# A minibinder against an Aeromonas RelE/ParE family toxin

The target was a type II toxin-antitoxin system RelE/ParE family toxin from Aeromonas.

Target sequence: MNSFSLGWEDAALDDRGAIYEFLVEFNLEAAERTDRLIEEAAESLMLQPHRHPACSDGNGRKMVLTKIPFILIYSVDTKMNCVRVMRVFHQAQKIPKLDH

Starting binder sequence: SELYLVMMDLYFEIKEFKKNGGELSEEDEKEFRRLAEEFLEADFAGEEYSEEEVEDILSKLSRIKNKINN

This is the structural model for those sequences.
């Protein structure tokens, strides 16, 4: 099996909704493109969920999006074979540094 | 810079303020819109602001925030 299931925690859905609602007030195209790219990024985690660094506080993993200034915080449940997106943050938000 | 988070939070604070019967002047509404539109355009283009530019924008946002808190 080459993929994990994908889920969204309520907080991550709230983050996506807030981002969309804020952006659409000022730029409809940016709002729609951003939300689509967030979804596509999350879907990419289903194939290689461990390729992104763990957060330094031990709470999940951090995927930095390259096309838009956002970051996904997600967890991998290998027992249930699922990835859950926990939060969606803007790059300027203070996020635990990457562990090496 | 923390401008994105500050602007997004203030946007929702203004919405809540107005939902509860508050009024923000037309000048302040237009200023907030201008600041947000200019910032989002630059931010999504990957442009960085200087510390001076950030402080100037934060000062203007803070003045608006004070009006909805008082």
């Amino acid at each position: 099996m080459n993929s994990f299931s994908l889920g969204w925690e309520d907080a991550a859905l709230d983050d996506r909704g807030a981002i969309y609602e804020f952006l659409v007030e000022f730029n409809l195209e940016a709002a729609e493109r951003t939300d689509r790219l967030i979804e596509e990024a999350a879907e990419s985690l289903m194939l290689q969920p461990h390729r992104h660094p763990a957060c330094s506080d031990g709470n999940g993993r951090k995927m930095v999006l390259t096309k838009i200034p956002f970051i996904l915080i997600y967890s991998v449940d290998t027992k249930m074979n699922c990835v859950r997106v926990m939060r969606v943050f803007h790059q300027a938000q203070k996020i635990p540094k990457l562990d090496h | 810079s923390e401008l994105y988070l500050v602007m997004m939070d203030l946007y929702f604070e203004i919405k809540e303020f107005k939902k509860n019967g508050g009024e923000l002047s037309e000048e302040d509404e237009k200023e907030f819109r201008r600041l947000a539109e200019e910032f989002l355009e630059a931010d999504f283009a990957g442009e960085e602001y200087s510390e001076e530019e950030v402080e100037d924008i934060l000062s203007k946002l803070s003045r608006i925030k004070n009006k909805i808190n008082n």

All structures and binding outcomes here were computed, and none was measured.

## Helix 1 near the target's Phe70

The first design carried Y4W. In binder helix 1, Tyr4 had rested against the target's Phe22, Phe70 and His90. Predicted affinity increased over the starting binder. Trp4 kept those partners and also reached Ile19 and Leu23, probably because its larger ring covered more hydrophobic surface. This became the best design so far.

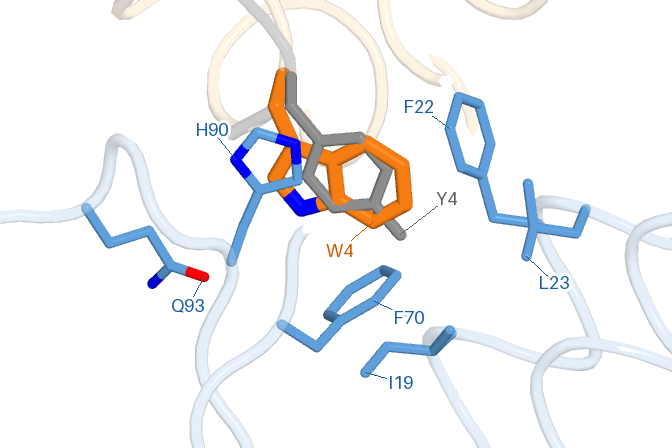
Y4W beside target Ile19, Phe22, Leu23, Phe70 and His90, with the old side chain gray, the new one orange and target residues blue. Throughout, dashed lines are the polar contacts of just the one model drawn; only those that persist from model to model count as bonds in the text.

## Helix 2 and the surface around the target's Phe22 and Phe26

E37D and F44N came together in helix 2, where Glu37 had touched the target's Phe26, and Phe44 its Leu23, Ile68, Pro69 and Phe70. The pair strongly disfavored predicted binding. Asp37 still met Phe26, but Asn44 had no stable partner. The binder shifted, and its Tyr11 and Arg33 lost some contacts. Removing a ring from a hydrophobic patch was a plausible cause, though neither mutation was tested alone.

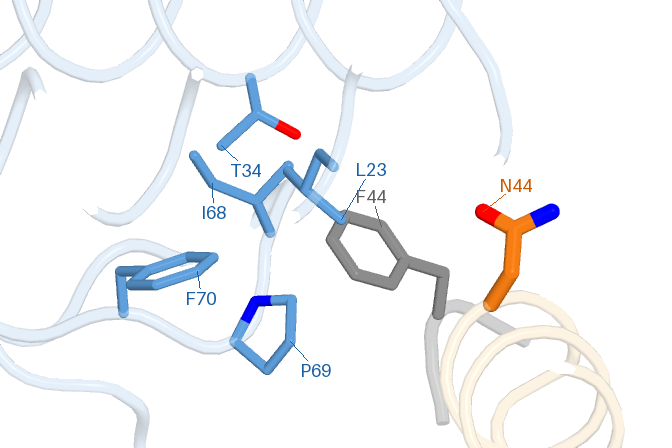
F44N near target Leu23, Ile68, Pro69 and Phe70.

Next came M7W and E37F, replacing side chains that lay against the target's Phe22 and Phe26, respectively. Grafting them onto the best design so far greatly loosened its modelled grip. No reliable bound arrangement emerged, so crowding by either new ring remained a guess.

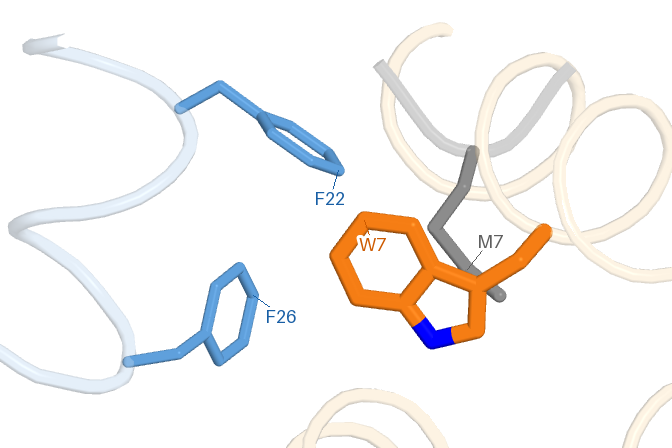
M7W near target Phe22 and Phe26.

R33K was paired with A36D. Binder Arg33 had made a salt bridge and a backbone hydrogen bond with the target's Glu25, and both it and Ala36 had touched Phe26. Predicted affinity fell sharply, and the binder could not be placed with confidence. Lysine may not have reproduced arginine's bonding geometry, or aspartate's charge may have been unwelcome against a ring.

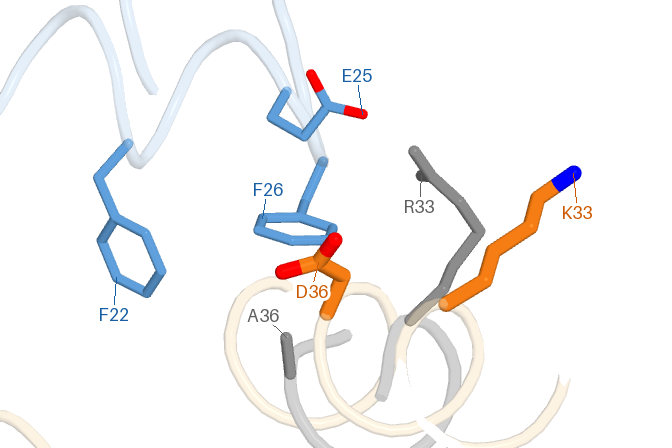
R33K and A36D laid onto the earlier design's pose, beside target Phe22, Glu25 and Phe26.

## Contacts along both helices

L5V and Y11A changed helix 1. Leu5 had only grazed the target's Gln93, while Tyr11 had lain across Glu21, Phe22, Glu25 and Phe26. Together they had a roughly neutral influence on predicted binding. Val5 settled against Gln93, and Ala11 kept only Phe22. The salt bridge to Glu25 passed from binder Arg33 to Lys15. These adjustments may have offset the missing ring, but the design was not kept.

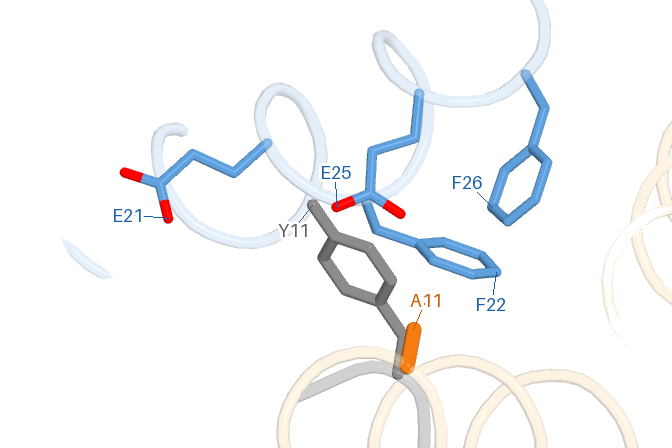
Y11A beside target Glu21, Phe22, Glu25 and Phe26.

Another design combined W4K, at the ring contacting the target's Ile19, Phe22, Leu23, Phe70 and His90, with E37Y, beside its Phe26. The modelled grip became much looser, with no trustworthy pose. A charged lysine probably suited Trp4's largely nonpolar site poorly, although Tyr37 could have contributed.

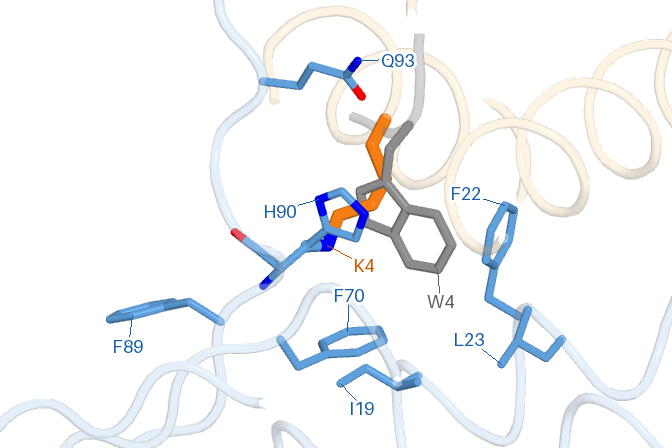
W4K among target Ile19, Phe22, Leu23, Phe70 and His90.

D43P replaced the helix 2 aspartate that hydrogen-bonded to the target's His90. Relative to the best design so far, computed affinity dropped steeply, and the complex was left uncertain. Proline cannot make that side-chain bond and also disrupts helices, so either effect could have been responsible.

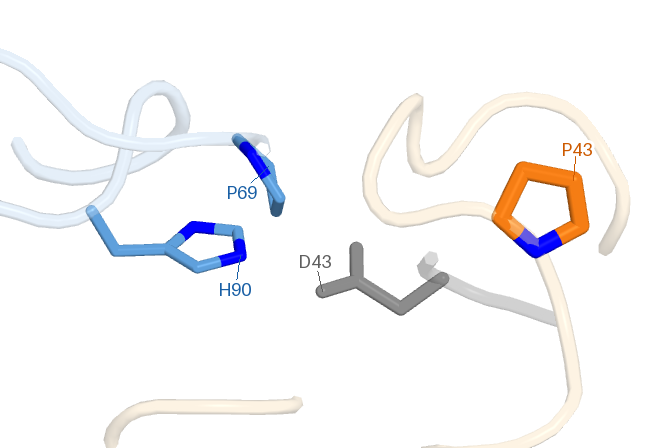
D43P laid onto the earlier design's pose, near target Pro69 and His90.

E37P, also in helix 2, altered the glutamate lying against the target's Phe26. It disfavored predicted binding. Pro37 still touched Phe26, but binder Arg33 lost both that ring and its hydrogen bond to the Glu25 backbone. Proline lacks the amide hydrogen that would bond to residue 33 a turn earlier, so it likely distorted the helix there.

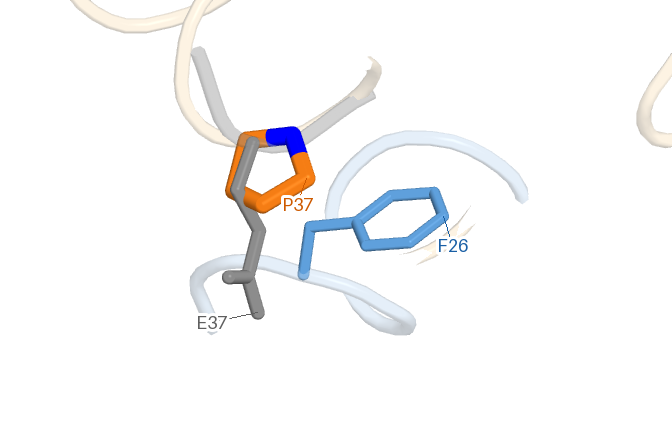
E37P beside target Phe26.

S1F and L40K were made together. Ser1, at the binder's tip, had brushed the target's Ala92, while Leu40 in helix 2 had nestled against Phe22, Leu23 and Phe26. Adding them greatly weakened the predicted grip, and no dependable pose was found. Burying a charge at position 40 seemed the likelier problem, but Phe1 could not be excluded.

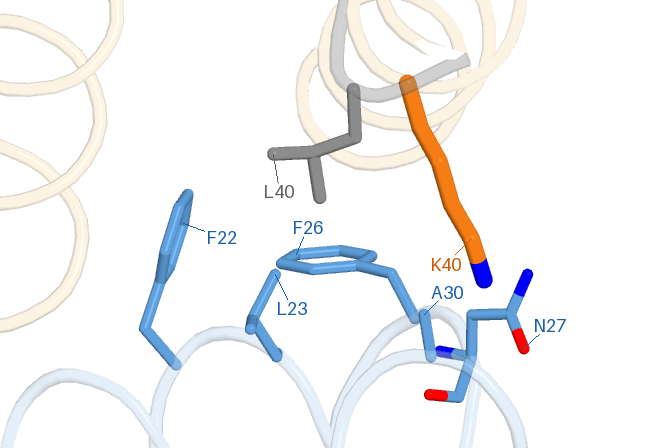
L40K laid onto the earlier design's pose, near target Phe22, Leu23 and Phe26.

W4N came with F12W in helix 1. Trp4 had covered the target patch that includes Leu23 and Phe70, and Phe12 had been the binder's contact beside Ala18, Glu21 and Phe22. Expected affinity decreased greatly, leaving the binder's placement unresolved. Small, polar asparagine may have left the patch uncovered, or Trp12 may have fitted poorly.

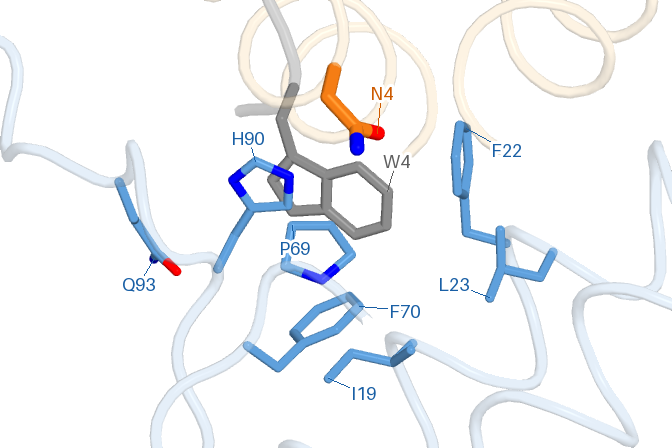
W4N near target Ile19, Phe22, Leu23, Phe70 and His90.

R33N and A36M returned to the helix 2 arginine bonded to the target's Glu25 and the alanine facing its Phe26. They heavily disfavored modelled binding and gave no convincing complex. Asparagine cannot form a salt bridge, and methionine may have been too large for alanine's space. Their effects could not be separated.

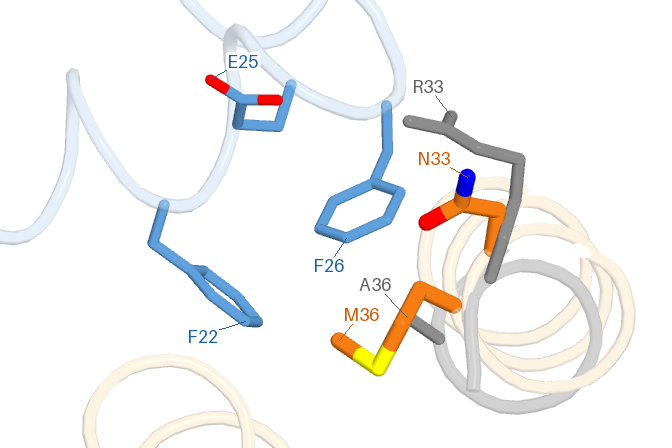
R33N and A36M near target Phe22, Glu25 and Phe26.

## Helix 1 along the target's Ala18 to Phe26

M8Q and Y11F were combined. Met8 had touched the target's Phe22, and Tyr11 its Glu21, Phe22, Glu25 and Phe26. Grafting both onto the best design so far improved its predicted grip. Gln8 and Phe11 kept the same partners, so the contacts did not explain the gain. Phe11 may have packed better without a hydroxyl, or Gln8 may have suited a partly exposed site. Both were carried forward.

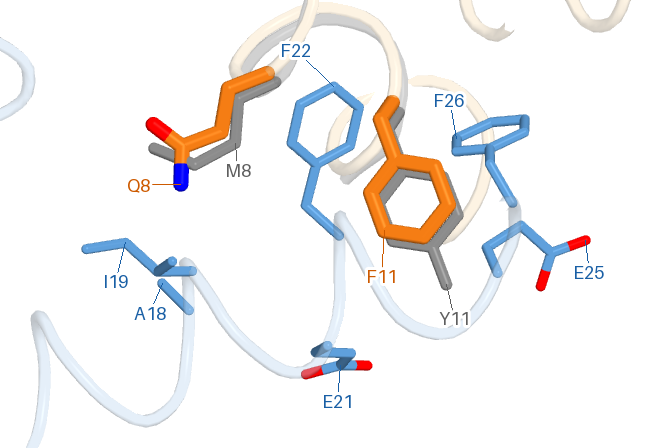
Y11F and M8Q near target Glu21, Phe22, Glu25 and Phe26.

W4Y restored the original residue where Trp4 had met the target's Ile19, Phe22, Leu23, Phe70 and His90. Predicted affinity was roughly maintained. The binder shifted, and Tyr4 gave up Ile19 and Leu23. Either ring apparently served in this background, suggesting that tryptophan's earlier advantage depended on its surroundings. Trp4 was retained.

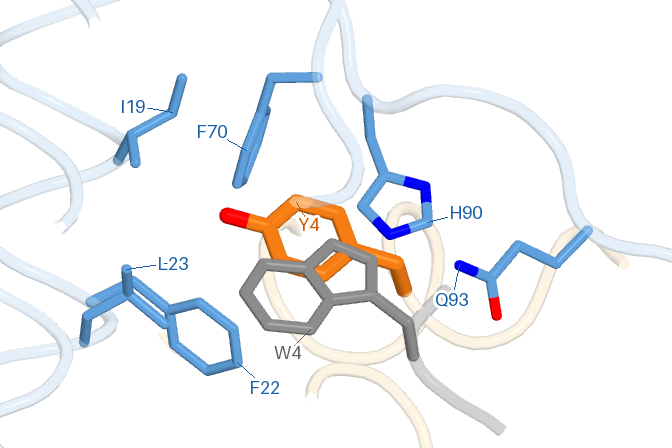
W4Y among target Ile19, Phe22, Leu23, Phe70 and His90.

Q8Y replaced the glutamine resting on the target's Phe22. It worked against predicted binding. Yet Tyr8 added Ala18 and Ile19, while binder Phe12 gained contact with Phe22, and Lys15 with Glu21. The contacts did not account for the decline, though the rigid ring may have fitted less comfortably than methionine or glutamine.

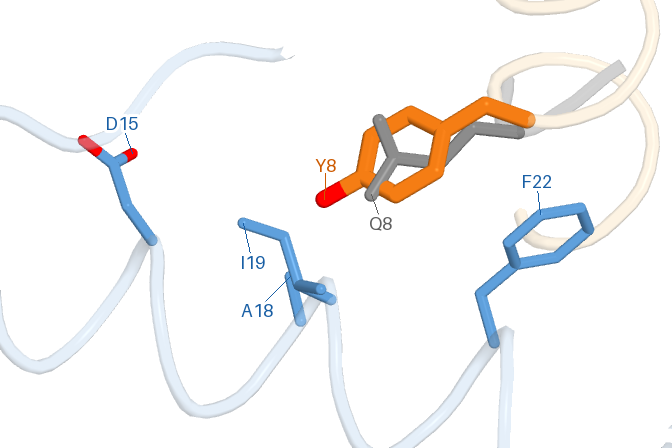
Q8Y beside target Ala18, Ile19 and Phe22.

## The hydrophobic surface around the target's Leu23

M7Y in helix 1 was paired with L40I in helix 2. Met7 had touched the target's Phe22, and Leu40 its Phe22, Leu23 and Phe26. The mutations tightened the modelled grip. Neither position changed partners, so a closer fit of the tyrosine ring or the branched isoleucine was only an inference. Both joined the best design so far.

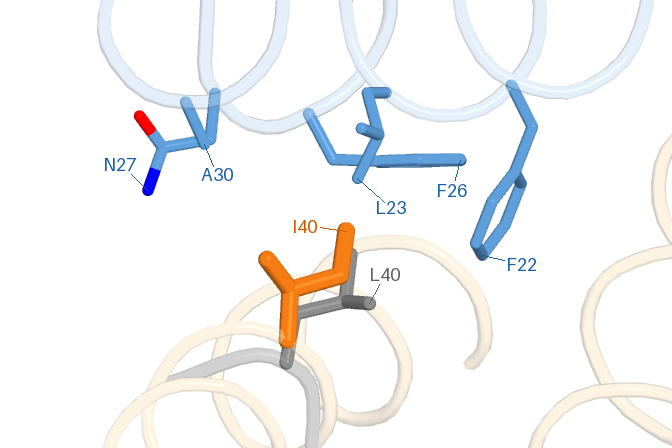
L40I beside target Phe22, Leu23 and Phe26.

R33Y and F44I changed helix 2, where Arg33 had engaged the target's Glu25 and Phe26, and Phe44 its Leu23, Ile68, Pro69 and Phe70. Predicted affinity decreased sharply. Tyr33 hydrogen-bonded to Glu25 and lay against it and Phe26, but offered no salt bridge. Ile44 left the old patch and touched only Ala30. Either loss could have mattered.

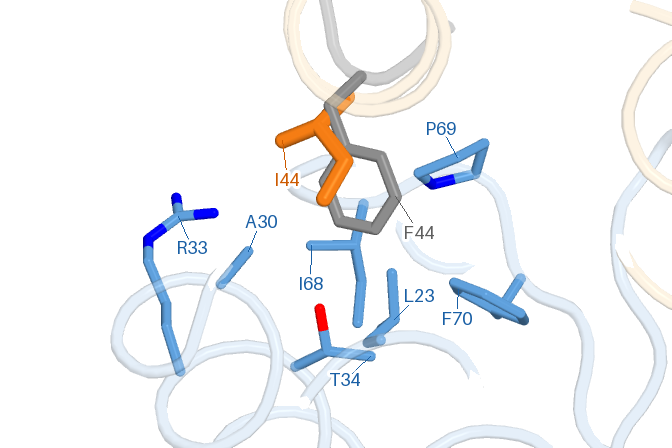
F44I near target Leu23, Ala30, Ile68, Pro69 and Phe70.

## What the predictions favored

The overall best design carried Y4W, M7Y, M8Q, Y11F and L40I. It had a confidently modelled interface and was predicted to bind far better than the starting binder.

Its sequence: SELWLVYQDLFFEIKEFKKNGGELSEEDEKEFRRLAEEFIEADFAGEEYSEEEVEDILSKLSRIKNKINN

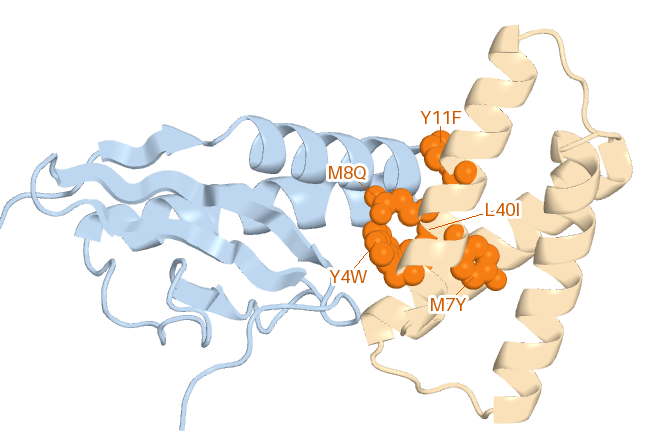
The final complex, with the target pale blue, the binder pale orange and side chains that differ from the start as orange spheres.

The predictions favored hydrophobic cover for the target's Phe22, Leu23, Phe26 and Phe70. On the binder, that meant tryptophan or tyrosine at position 4, isoleucine or leucine at 40 and phenylalanine at 44. Tyr7 was favored together with Ile40, and Gln8 together with Phe11, although the ring at 11 could be removed alongside L5V at little predicted cost.

Around this core, the models favored keeping binder Arg33 for the target's Glu25, Asp43 for His90, and small Ala36 and Glu37 beside Phe26. Binder Phe12 and Lys15 also met the target's Glu21.

The clearest things to avoid were proline at 37 or 43 and tyrosine at 8, each tested alone. Lysine or asparagine at 4, lysine at 40, rings at 37, tryptophan at 7 or 12, and replacements at 33, 36 or 44 also accompanied much weaker predicted binding, but only in pairs, so their individual costs remained uncertain.